# Reading a nanobody interface, one mutation pair at a time

The target is a spore coat protein U/FanG domain-containing protein from a Zetaproteobacteria bacterium, possibly one domain of a longer chain. Everything here, structures and binding effects alike, is inferred by computation, not observed in an experiment.

Target sequence: MNAKSSNKLYILAGMLIAGLLPMQASAYTTTTTMNVSLEVQPVPPNVTVSPLDFGVWTNQSSLSAQTDLIITATPGMAYTVEADFGQNPSGASRFMLHSGGVSTFFYDLFNDAAHTPITTAGTSTPLFSGTATATAATHTIYAVAVPPGGTPLPDAYGFYNDVVTLTISY

The site combines a greasy patch on strands, including F106, F110, V144 and V146, with loops that offer polar atoms and backbone, such as S61, T120 and the stretch from P147 to G150. Two charged target residues, R94 and D108, sit nearby.

The binder is a nanobody, a single antibody domain that mostly grips with three loops, CDR1 to CDR3. Its residues are numbered sequentially along the chain. The starting design is the first incumbent, and each candidate changes the incumbent of the moment.

Starting binder sequence: QVQLQESGGGLVQAGGSLRLSCAASGSTSGINNYGWYRQAPGKQRELVAVIADDVALYADSVKGRFTISRDNAKNTVYLQMDSLRPEDTAVYYCNANKNGDFDDDYWGQGTQVTVSS

Modelled complex:
Amino acid sequence: MNAKSSNKLYILAGMLIAGLLPMQASAYTTTTTMNVSLEVQPVPPNVTVSPLDFGVWTNQSSLSAQTDLIITATPGMAYTVEADFGQNPSGASRFMLHSGGVSTFFYDLFNDAAHTPITTAGTSTPLFSGTATATAATHTIYAVAVPPGGTPLPDAYGFYNDVVTLTISY
Amino acid sequence: QVQLQESGGGLVQAGGSLRLSCAASGSTSGINNYGWYRQAPGKQRELVAVIADDVALYADSVKGRFTISRDNAKNTVYLQMDSLRPEDTAVYYCNANKNGDFDDDYWGQGTQVTVSS
Repeated sequence: MNAKSSNKLYILAGMLIAGLLPMQASAYTTTTTMNVSLEVQPVPPNVTVSPLDFGVWTNQSSLSAQTDLIITATPGMAYTVEADFGQNPSGASRFMLHSGGVSTFFYDLFNDAAHTPITTAGTSTPLFSGTATATAATHTIYAVAVPPGGTPLPDAYGFYNDVVTLTISY
Repeated sequence: QVQLQESGGGLVQAGGSLRLSCAASGSTSGINNYGWYRQAPGKQRELVAVIADDVALYADSVKGRFTISRDNAKNTVYLQMDSLRPEDTAVYYCNANKNGDFDDDYWGQGTQVTVSS
């Protein structure tokens, strides 16, 4: 068949016989789907804070202290920082507790050096909000402490402590 | 000895304002801190505000509504109470602390504040 039409029949016969036959006799097909998924979650911010230490009370009417909170997060990430009322609250007011368990010092937290009162929402004080950049952010926590009225002196010597939980939302 | 006398309490509608005064008399030199405390029926006395020199601290429930101030020439401390709520109803007590020592602690007899809805 291909040999004498010769160069043309060789080409046509090869292509017509092999290439033009439908190969559908063995191929009924059915299909199904596979769900393929991935979740991307934000990387948690890295947060450090030094202790807030008022030092030694030597009969001052008040004490001031400050510390830095350092936060590193994915650039462009919005975040907020909130403080709870510590381990020795009275309502939403913060107290340091004497190691003997009776005497207290009243204190509060601020986000500016002028000690502007922060209105709390529910169970926390909103200290800071920000948007991360390529460099770590520094937020300064300011604090003031005063002795409360009615506390007897003889049991007042020694260390006063509280623990505040900082919550970072991102 | 220091004597404290509160005044300015009374009955007020919710959203209204009152100004409390506390006059200190006697040996008032060395008073470091003044404070306002309140006690509602069946509740413990709670701190409202403290002023030490020019530094003021507030209980959260009153922040932005109440302002503590003092006039050293008159030995008088004030509590300006704005946007009053029924839950502010209490007897309000003035406190003074002399030299910042816990032993030099003085209290007034209290003034009633009643906030009606």

## 1. Positions 58 and 102

Problem: I'm worried that Y to P at position 58 and F to Y at position 102 might wreck binding. Should I be? In the incumbent, Y58 in CDR2 rests on the target's P117, while F102 in CDR3 nestles among F105, P147, T151, L153 and A156.

Solution: Yes, binding is predicted to worsen by a wide margin, so the incumbent stays. The model can't place this candidate reliably, so there are no new contacts to read. Proline lacks tyrosine's aromatic ring, and tyrosine brings a polar hydroxyl to a mostly greasy pocket; either could hurt, and the pair doesn't say which does.

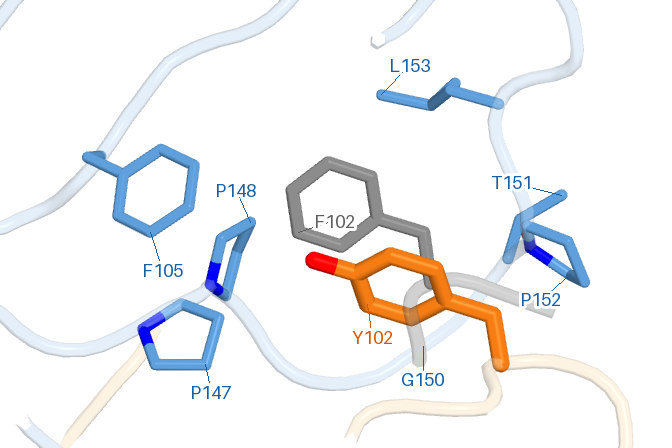
F to Y at binder position 102, with the old side chain in gray, the new one in orange and target residues including F105, P147 and L153 in blue. Only one of the repeated predictions is pictured each time, with dashes for its possible hydrogen bonds; the text counts only contacts that most of the models share.

## 2. Positions 50 and 59

Problem: Were the binder to carry V to L at position 50 and A to N at position 59, how would it fare against the incumbent? Both sit in CDR2. V50 packs against the target's V146, and A59 only brushes S93 and F106.

Solution: Likely far worse, by prediction, and the incumbent holds. No trustworthy pose emerges. Both new side chains are larger, and asparagine is also polar beside F106, so crowding or poor polarity matching may be to blame.

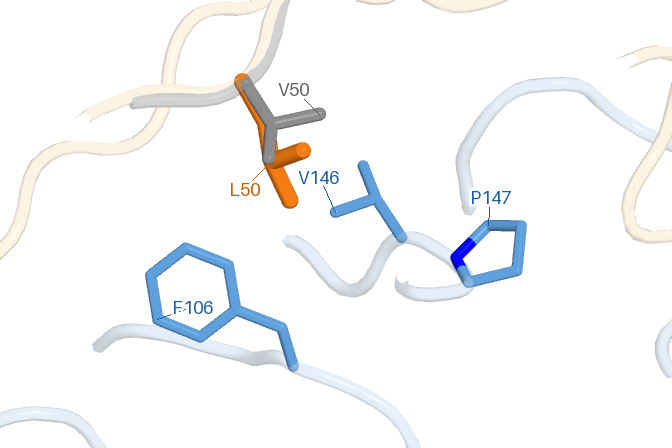
V to L at binder position 50, laid onto the earlier design's pose near target residues F106, V146 and P147.

## 3. Positions 33 and 103

Problem: If the candidate with N to L at position 33 and D to S at position 103 were made, would it lose grip on the target? N33, in CDR1, uses its side chain to hydrogen-bond the backbone of the target's S61. D103, in CDR3, leans on L153.

Solution: Yes, its grip is predicted to loosen badly, and the incumbent is kept. The new interface can't be modelled with confidence. A leucine side chain can't form hydrogen bonds, so losing the one to S61 is a plausible part of the cost.

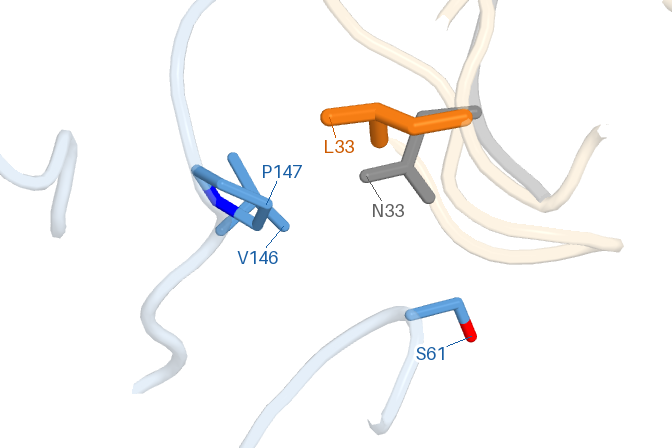
N to L at binder position 33, laid onto the earlier design's pose near target residues S61, V146 and P147.

## 4. Positions 52 and 103

Problem: Is the pairing of A to H at position 52 with D to I at position 103 a gain-of-affinity change? A52 in CDR2 sits against the target's S61, and D103 in CDR3 touches L153.

Solution: No, it is predicted to reduce affinity sharply. The incumbent remains, and the candidate's own contacts stay unresolved. Histidine is larger and more polar than alanine, which may not suit this close contact, though the change at 103 could share the blame.

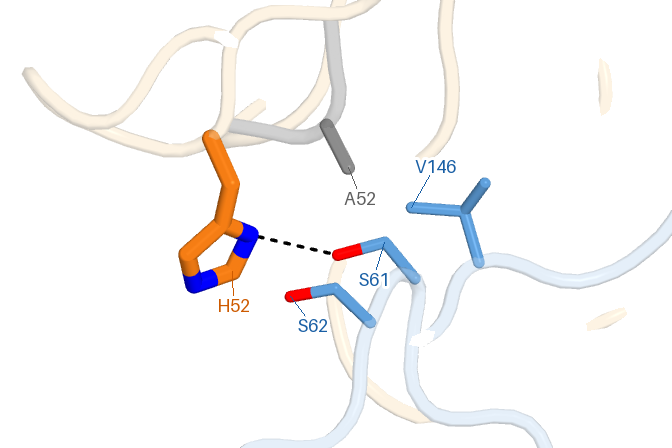
A to H at binder position 52, near target residues S61, S62 and V146.

## 5. Positions 32 and 102

Problem: Imagine a version that differs from the incumbent only by N to L at position 32 and F to L at position 102. How would its affinity compare? N32 in CDR1 packs on the target's S61; F102 in CDR3 has its broad contact with F105, P147, T151, L153 and A156.

Solution: Higher predicted affinity, so this candidate becomes the incumbent. L32 now reaches W57 and N59 as well as S61, and N33 gains a hydrogen bond to the backbone of P147. L102, however, has no steady contact, and D103 lets go of L153. Leucine's greasy side chain probably suits W57 better than asparagine did. Why giving up F102's contacts is tolerated isn't clear from the model.

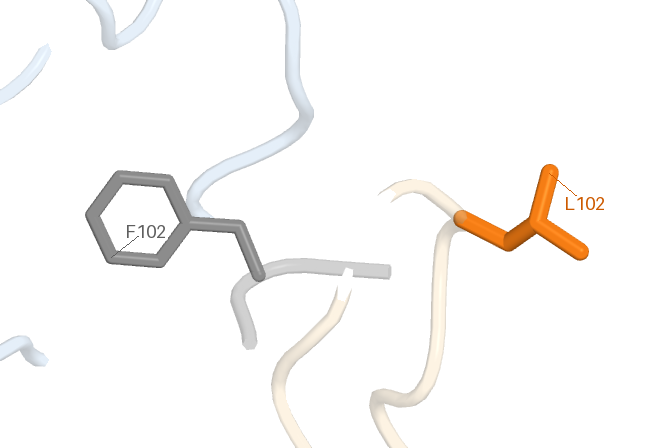
F to L at binder position 102, with the old binder laid onto the new pose and no target residue close enough to be drawn.

## 6. Positions 55 and 97

Problem: Would V to I at position 55 and N to R at position 97 disrupt binding? V55 in CDR2 packs on the target's V144. N97 in CDR3 makes only marginal contact with P147 and P148.

Solution: No, together they are expected to enhance binding, and the candidate takes over as the incumbent. I55 keeps the V144 contact, while R97 settles against P147. Around them, N33 switches its hydrogen bond from P147 back to the backbone of S61, and L32 loses N59. Arginine's longer side chain likely helps it cover P147, but the gain belongs to the pair.

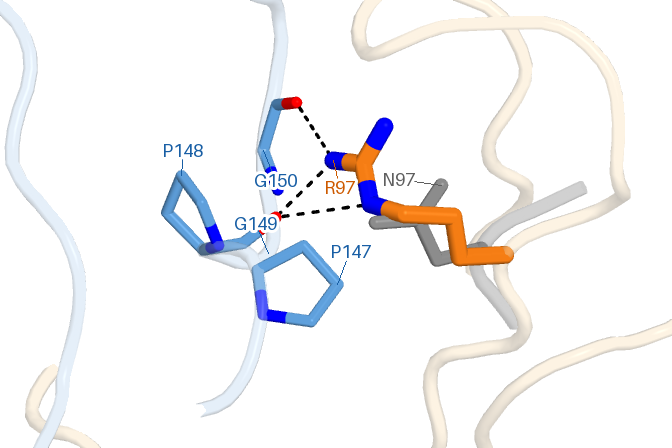
N to R at binder position 97, near target residues P147, P148, G149 and G150.

## 7. Positions 57 and 95

Problem: Should I worry that L to F at position 57 and N to H at position 95 will spoil binding? L57 in CDR2 is buried among the target's F106, Y107, D108, V144 and V146. N95 in CDR3 just grazes G149.

Solution: Yes, a large loss is predicted, and the incumbent stands. The model settles on no dependable arrangement. Phenylalanine is still greasy, but it is bulkier and flat, so it may not fit the space leucine fills.

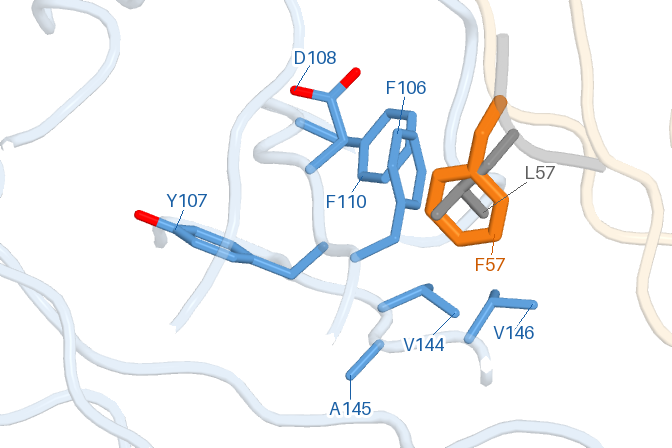
L to F at binder position 57, near target residues including F106, F110, V144 and V146.

## 8. Positions 52 and 59

Problem: How would the binder fare against the incumbent with A to S at position 52 and A to R at position 59? In CDR2, A52 packs on the target's S61, and A59 lies lightly against S93 and F106.

Solution: Likely much worse, the prediction says, so nothing is carried forward. The new contacts can't be read. The long, charged arginine beside F106 is the more obvious suspect, but serine also adds polarity at 52, and the two aren't separated.

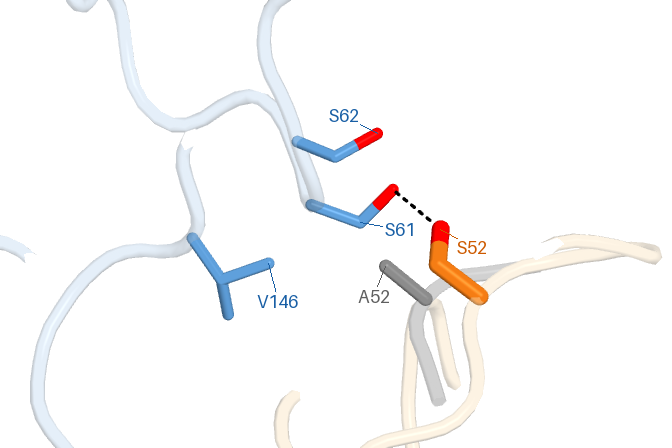
A to S at binder position 52, near target residues S61, S62 and V146.

## 9. Positions 33 and 105

Problem: Would a candidate with N to F at position 33 and D to L at position 105 lose its hold? N33 in CDR1 hydrogen-bonds the backbone of the target's S61. D105 in CDR3 does the same with the backbone of G150.

Solution: Yes, its hold is predicted to weaken greatly, and the incumbent survives. Its pose is too uncertain to interpret. Both new side chains are greasy and unable to hydrogen-bond, so two polar anchors are probably lost at once.

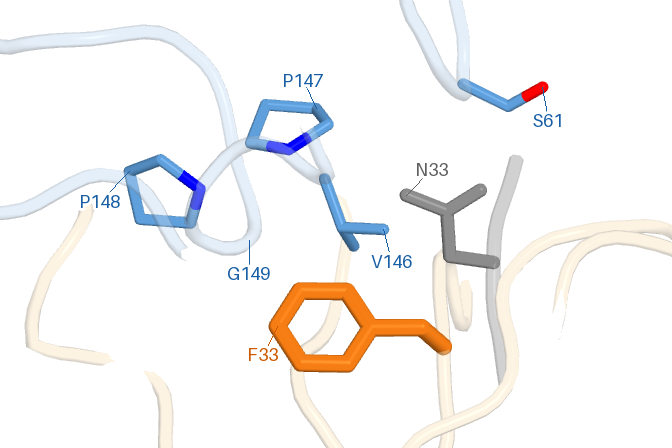
N to F at binder position 33, near target residues including S61, P147 and G149.

## 10. Positions 99 and 100

Problem: Do N to G at position 99 and G to R at position 100 add affinity? Both lie in CDR3 near the target's N59. N99 barely meets it, while G100 hydrogen-bonds it through its own backbone.

Solution: Yes, affinity is predicted to improve, and this candidate becomes the incumbent. G99 still only skims N59. R100 keeps the backbone hydrogen bond and now packs on N59 too, likely because arginine has a side chain to offer where glycine has none. Nearby, L32 regains W57, L57 trades Y107 for F110, and N33 moves its hydrogen bond to the backbone of P147.

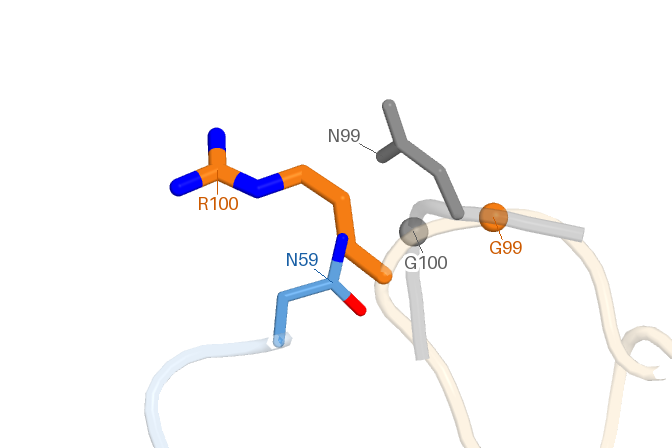
N to G at binder position 99 and G to R at position 100, near target residue N59.

## 11. Positions 32 and 57

Problem: Picture the incumbent with only L to S at position 32 and L to F at position 57. How would its affinity compare? L32 in CDR1 covers the target's W57 and N59; L57 in CDR2 packs on F106, F110, V144 and V146.

Solution: Far lower affinity is predicted, so the incumbent is unchanged. No new interface can be trusted. Serine is small and polar, a poor partner for W57, and phenylalanine again changes the shape at 57.

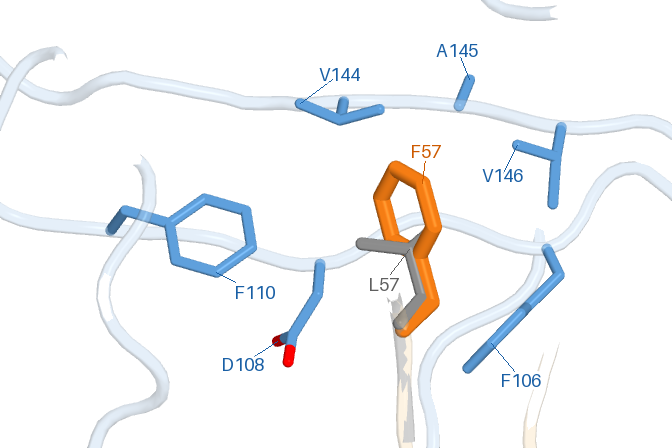
L to F at binder position 57, laid onto the earlier design's pose near target residues including F106, F110, V144 and V146.

## 12. Positions 53 and 101

Problem: Would D to L at position 53 and D to N at position 101 disturb binding? D53 in CDR2 hydrogen-bonds the target's S61. D101 in CDR3 has faint contact with N59 and Y157.

Solution: Yes, binding is predicted to suffer heavily, and the incumbent stays. Here the binder shifts on the target. L53 lands on P148, N101 holds nothing steadily, Y58 leaves P117, and R97 loses both P147 and its hydrogen bond to P148's backbone. Leucine can't replace aspartate's hydrogen bond, which may help explain the slide.

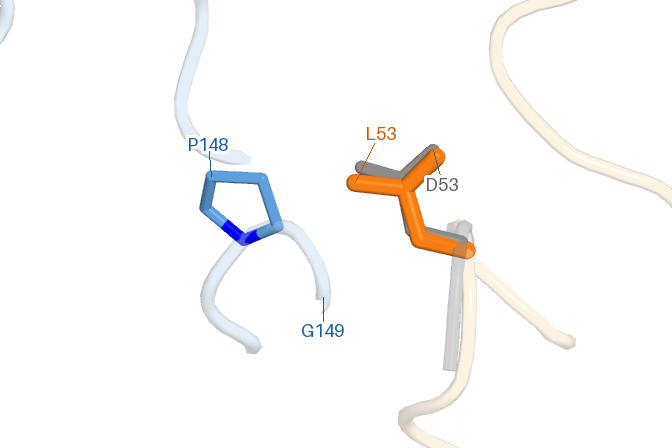
D to L at binder position 53, with the old binder laid onto the new pose near target residues P148 and G149.

## 13. Positions 57 and 102

Problem: Is there reason to fear L to I at position 57 and L to F at position 102? L57 in CDR2 packs on the target's F106, F110, V144 and V146. L102 in CDR3 now touches W57, F105, P147 and L153.

Solution: Yes, a severe loss is predicted, and the incumbent is retained. The candidate yields no reliable contacts. Isoleucine is as greasy as leucine but branched differently, and phenylalanine is bulkier, so fit rather than polarity seems the likelier problem.

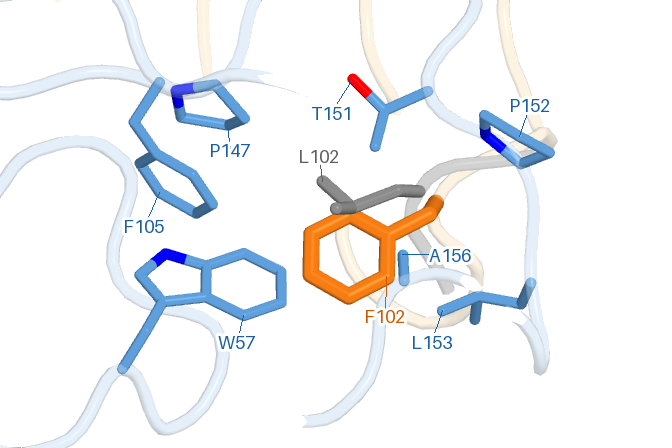
L to F at binder position 102, near target residues including W57, F105, P147 and L153.

## 14. Positions 32 and 55

Problem: How would L to N at position 32 and I to L at position 55 compare with the incumbent? L32 in CDR1 lies on the target's W57 and N59, and I55 in CDR2 on V144.

Solution: Likely far worse, by prediction, so the incumbent remains. Its interface can't be resolved. Asparagine puts a polar group where W57 has a greasy neighbor, a plausible cost, though the swap at 55 isn't cleared.

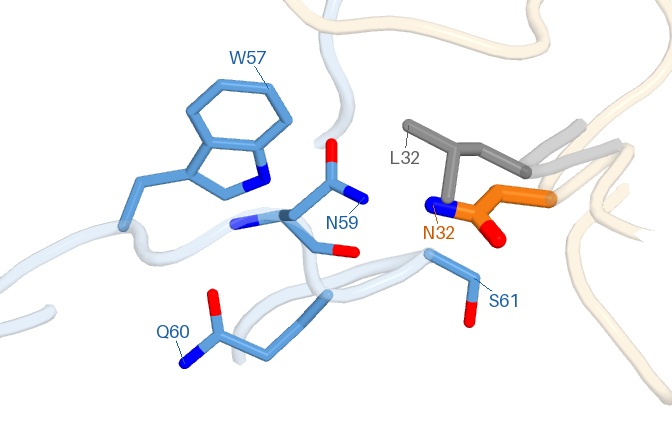
L to N at binder position 32, laid onto the earlier design's pose near target residues W57, N59, Q60 and S61.

## 15. Positions 32 and 100

Problem: Would L to I at position 32 and R to E at position 100 loosen the binder's grip? L32 in CDR1 packs on the target's W57 and N59. R100 in CDR3 packs on N59 and hydrogen-bonds it through its backbone.

Solution: Yes, the grip is predicted to loosen, though less drastically than in the heaviest losses, and the incumbent stays. I32 rests on S61 instead, and E100 hardly meets N59. Isoleucine's different shape and glutamate's shorter side chain may both contribute.

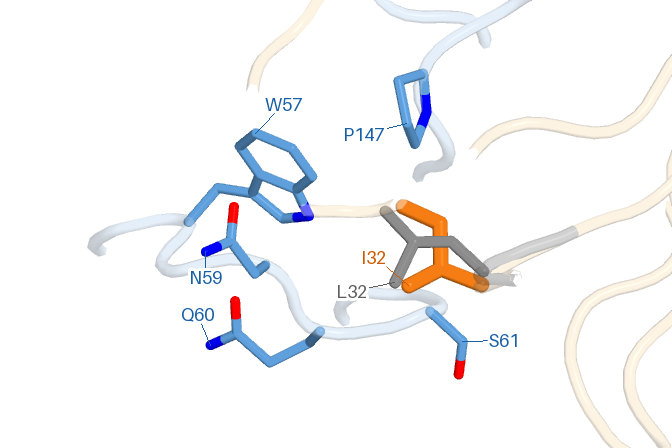
L to I at binder position 32, near target residues including W57, N59, S61 and P147.

## The final design

The best design is the incumbent from candidate 10, carrying L32, I55, R97, G99, R100 and L102. It is predicted to bind far better than the starting design, with a confidently modelled interface.

Final binder sequence: QVQLQESGGGLVQAGGSLRLSCAASGSTSGILNYGWYRQAPGKQRELVAVIADDIALYADSVKGRFTISRDNAKNTVYLQMDSLRPEDTAVYYCNARKGRDLDDDYWGQGTQVTVSS

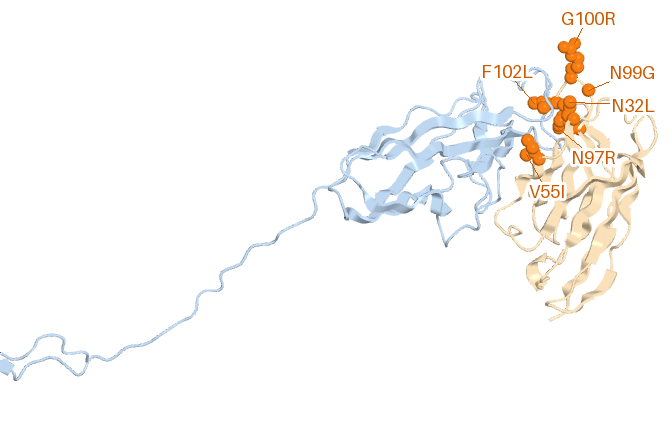
The whole final complex, with the target in pale blue, the binder in pale orange and the side chains that differ from the start as orange spheres.

## What this target wants from a binder

The predictions favor greasy side chains of the right shape at the center. Leucine at 57 fills the patch formed by F106, F110, V144 and V146; phenylalanine and isoleucine both appear in heavily losing pairs. Valine at 50 and isoleucine at 55 extend that patch, and leucine at 32 covers W57, where asparagine, serine and isoleucine all come out behind. Leucine at 102 is favored in the final setting, with less certainty about why.

Around this core, polar side chains should keep their hydrogen bonds: asparagine at 33 to loop backbone, aspartate at 53 to S61, and aspartate at 105 to the backbone of G150. Lysine at 63 forms a salt bridge with D108, though no candidate tests it. Arginines at 97 and 100 appear to help by covering P147, P148 and N59.

The predictions also favor keeping alanine at 52 and 59 and tyrosine at 58. What to avoid is bulk or polarity in the tight CDR2 contacts, and greasy replacements for the hydrogen-bonding residues. Because every candidate pairs two mutations, these are leanings for each position, not isolated proofs.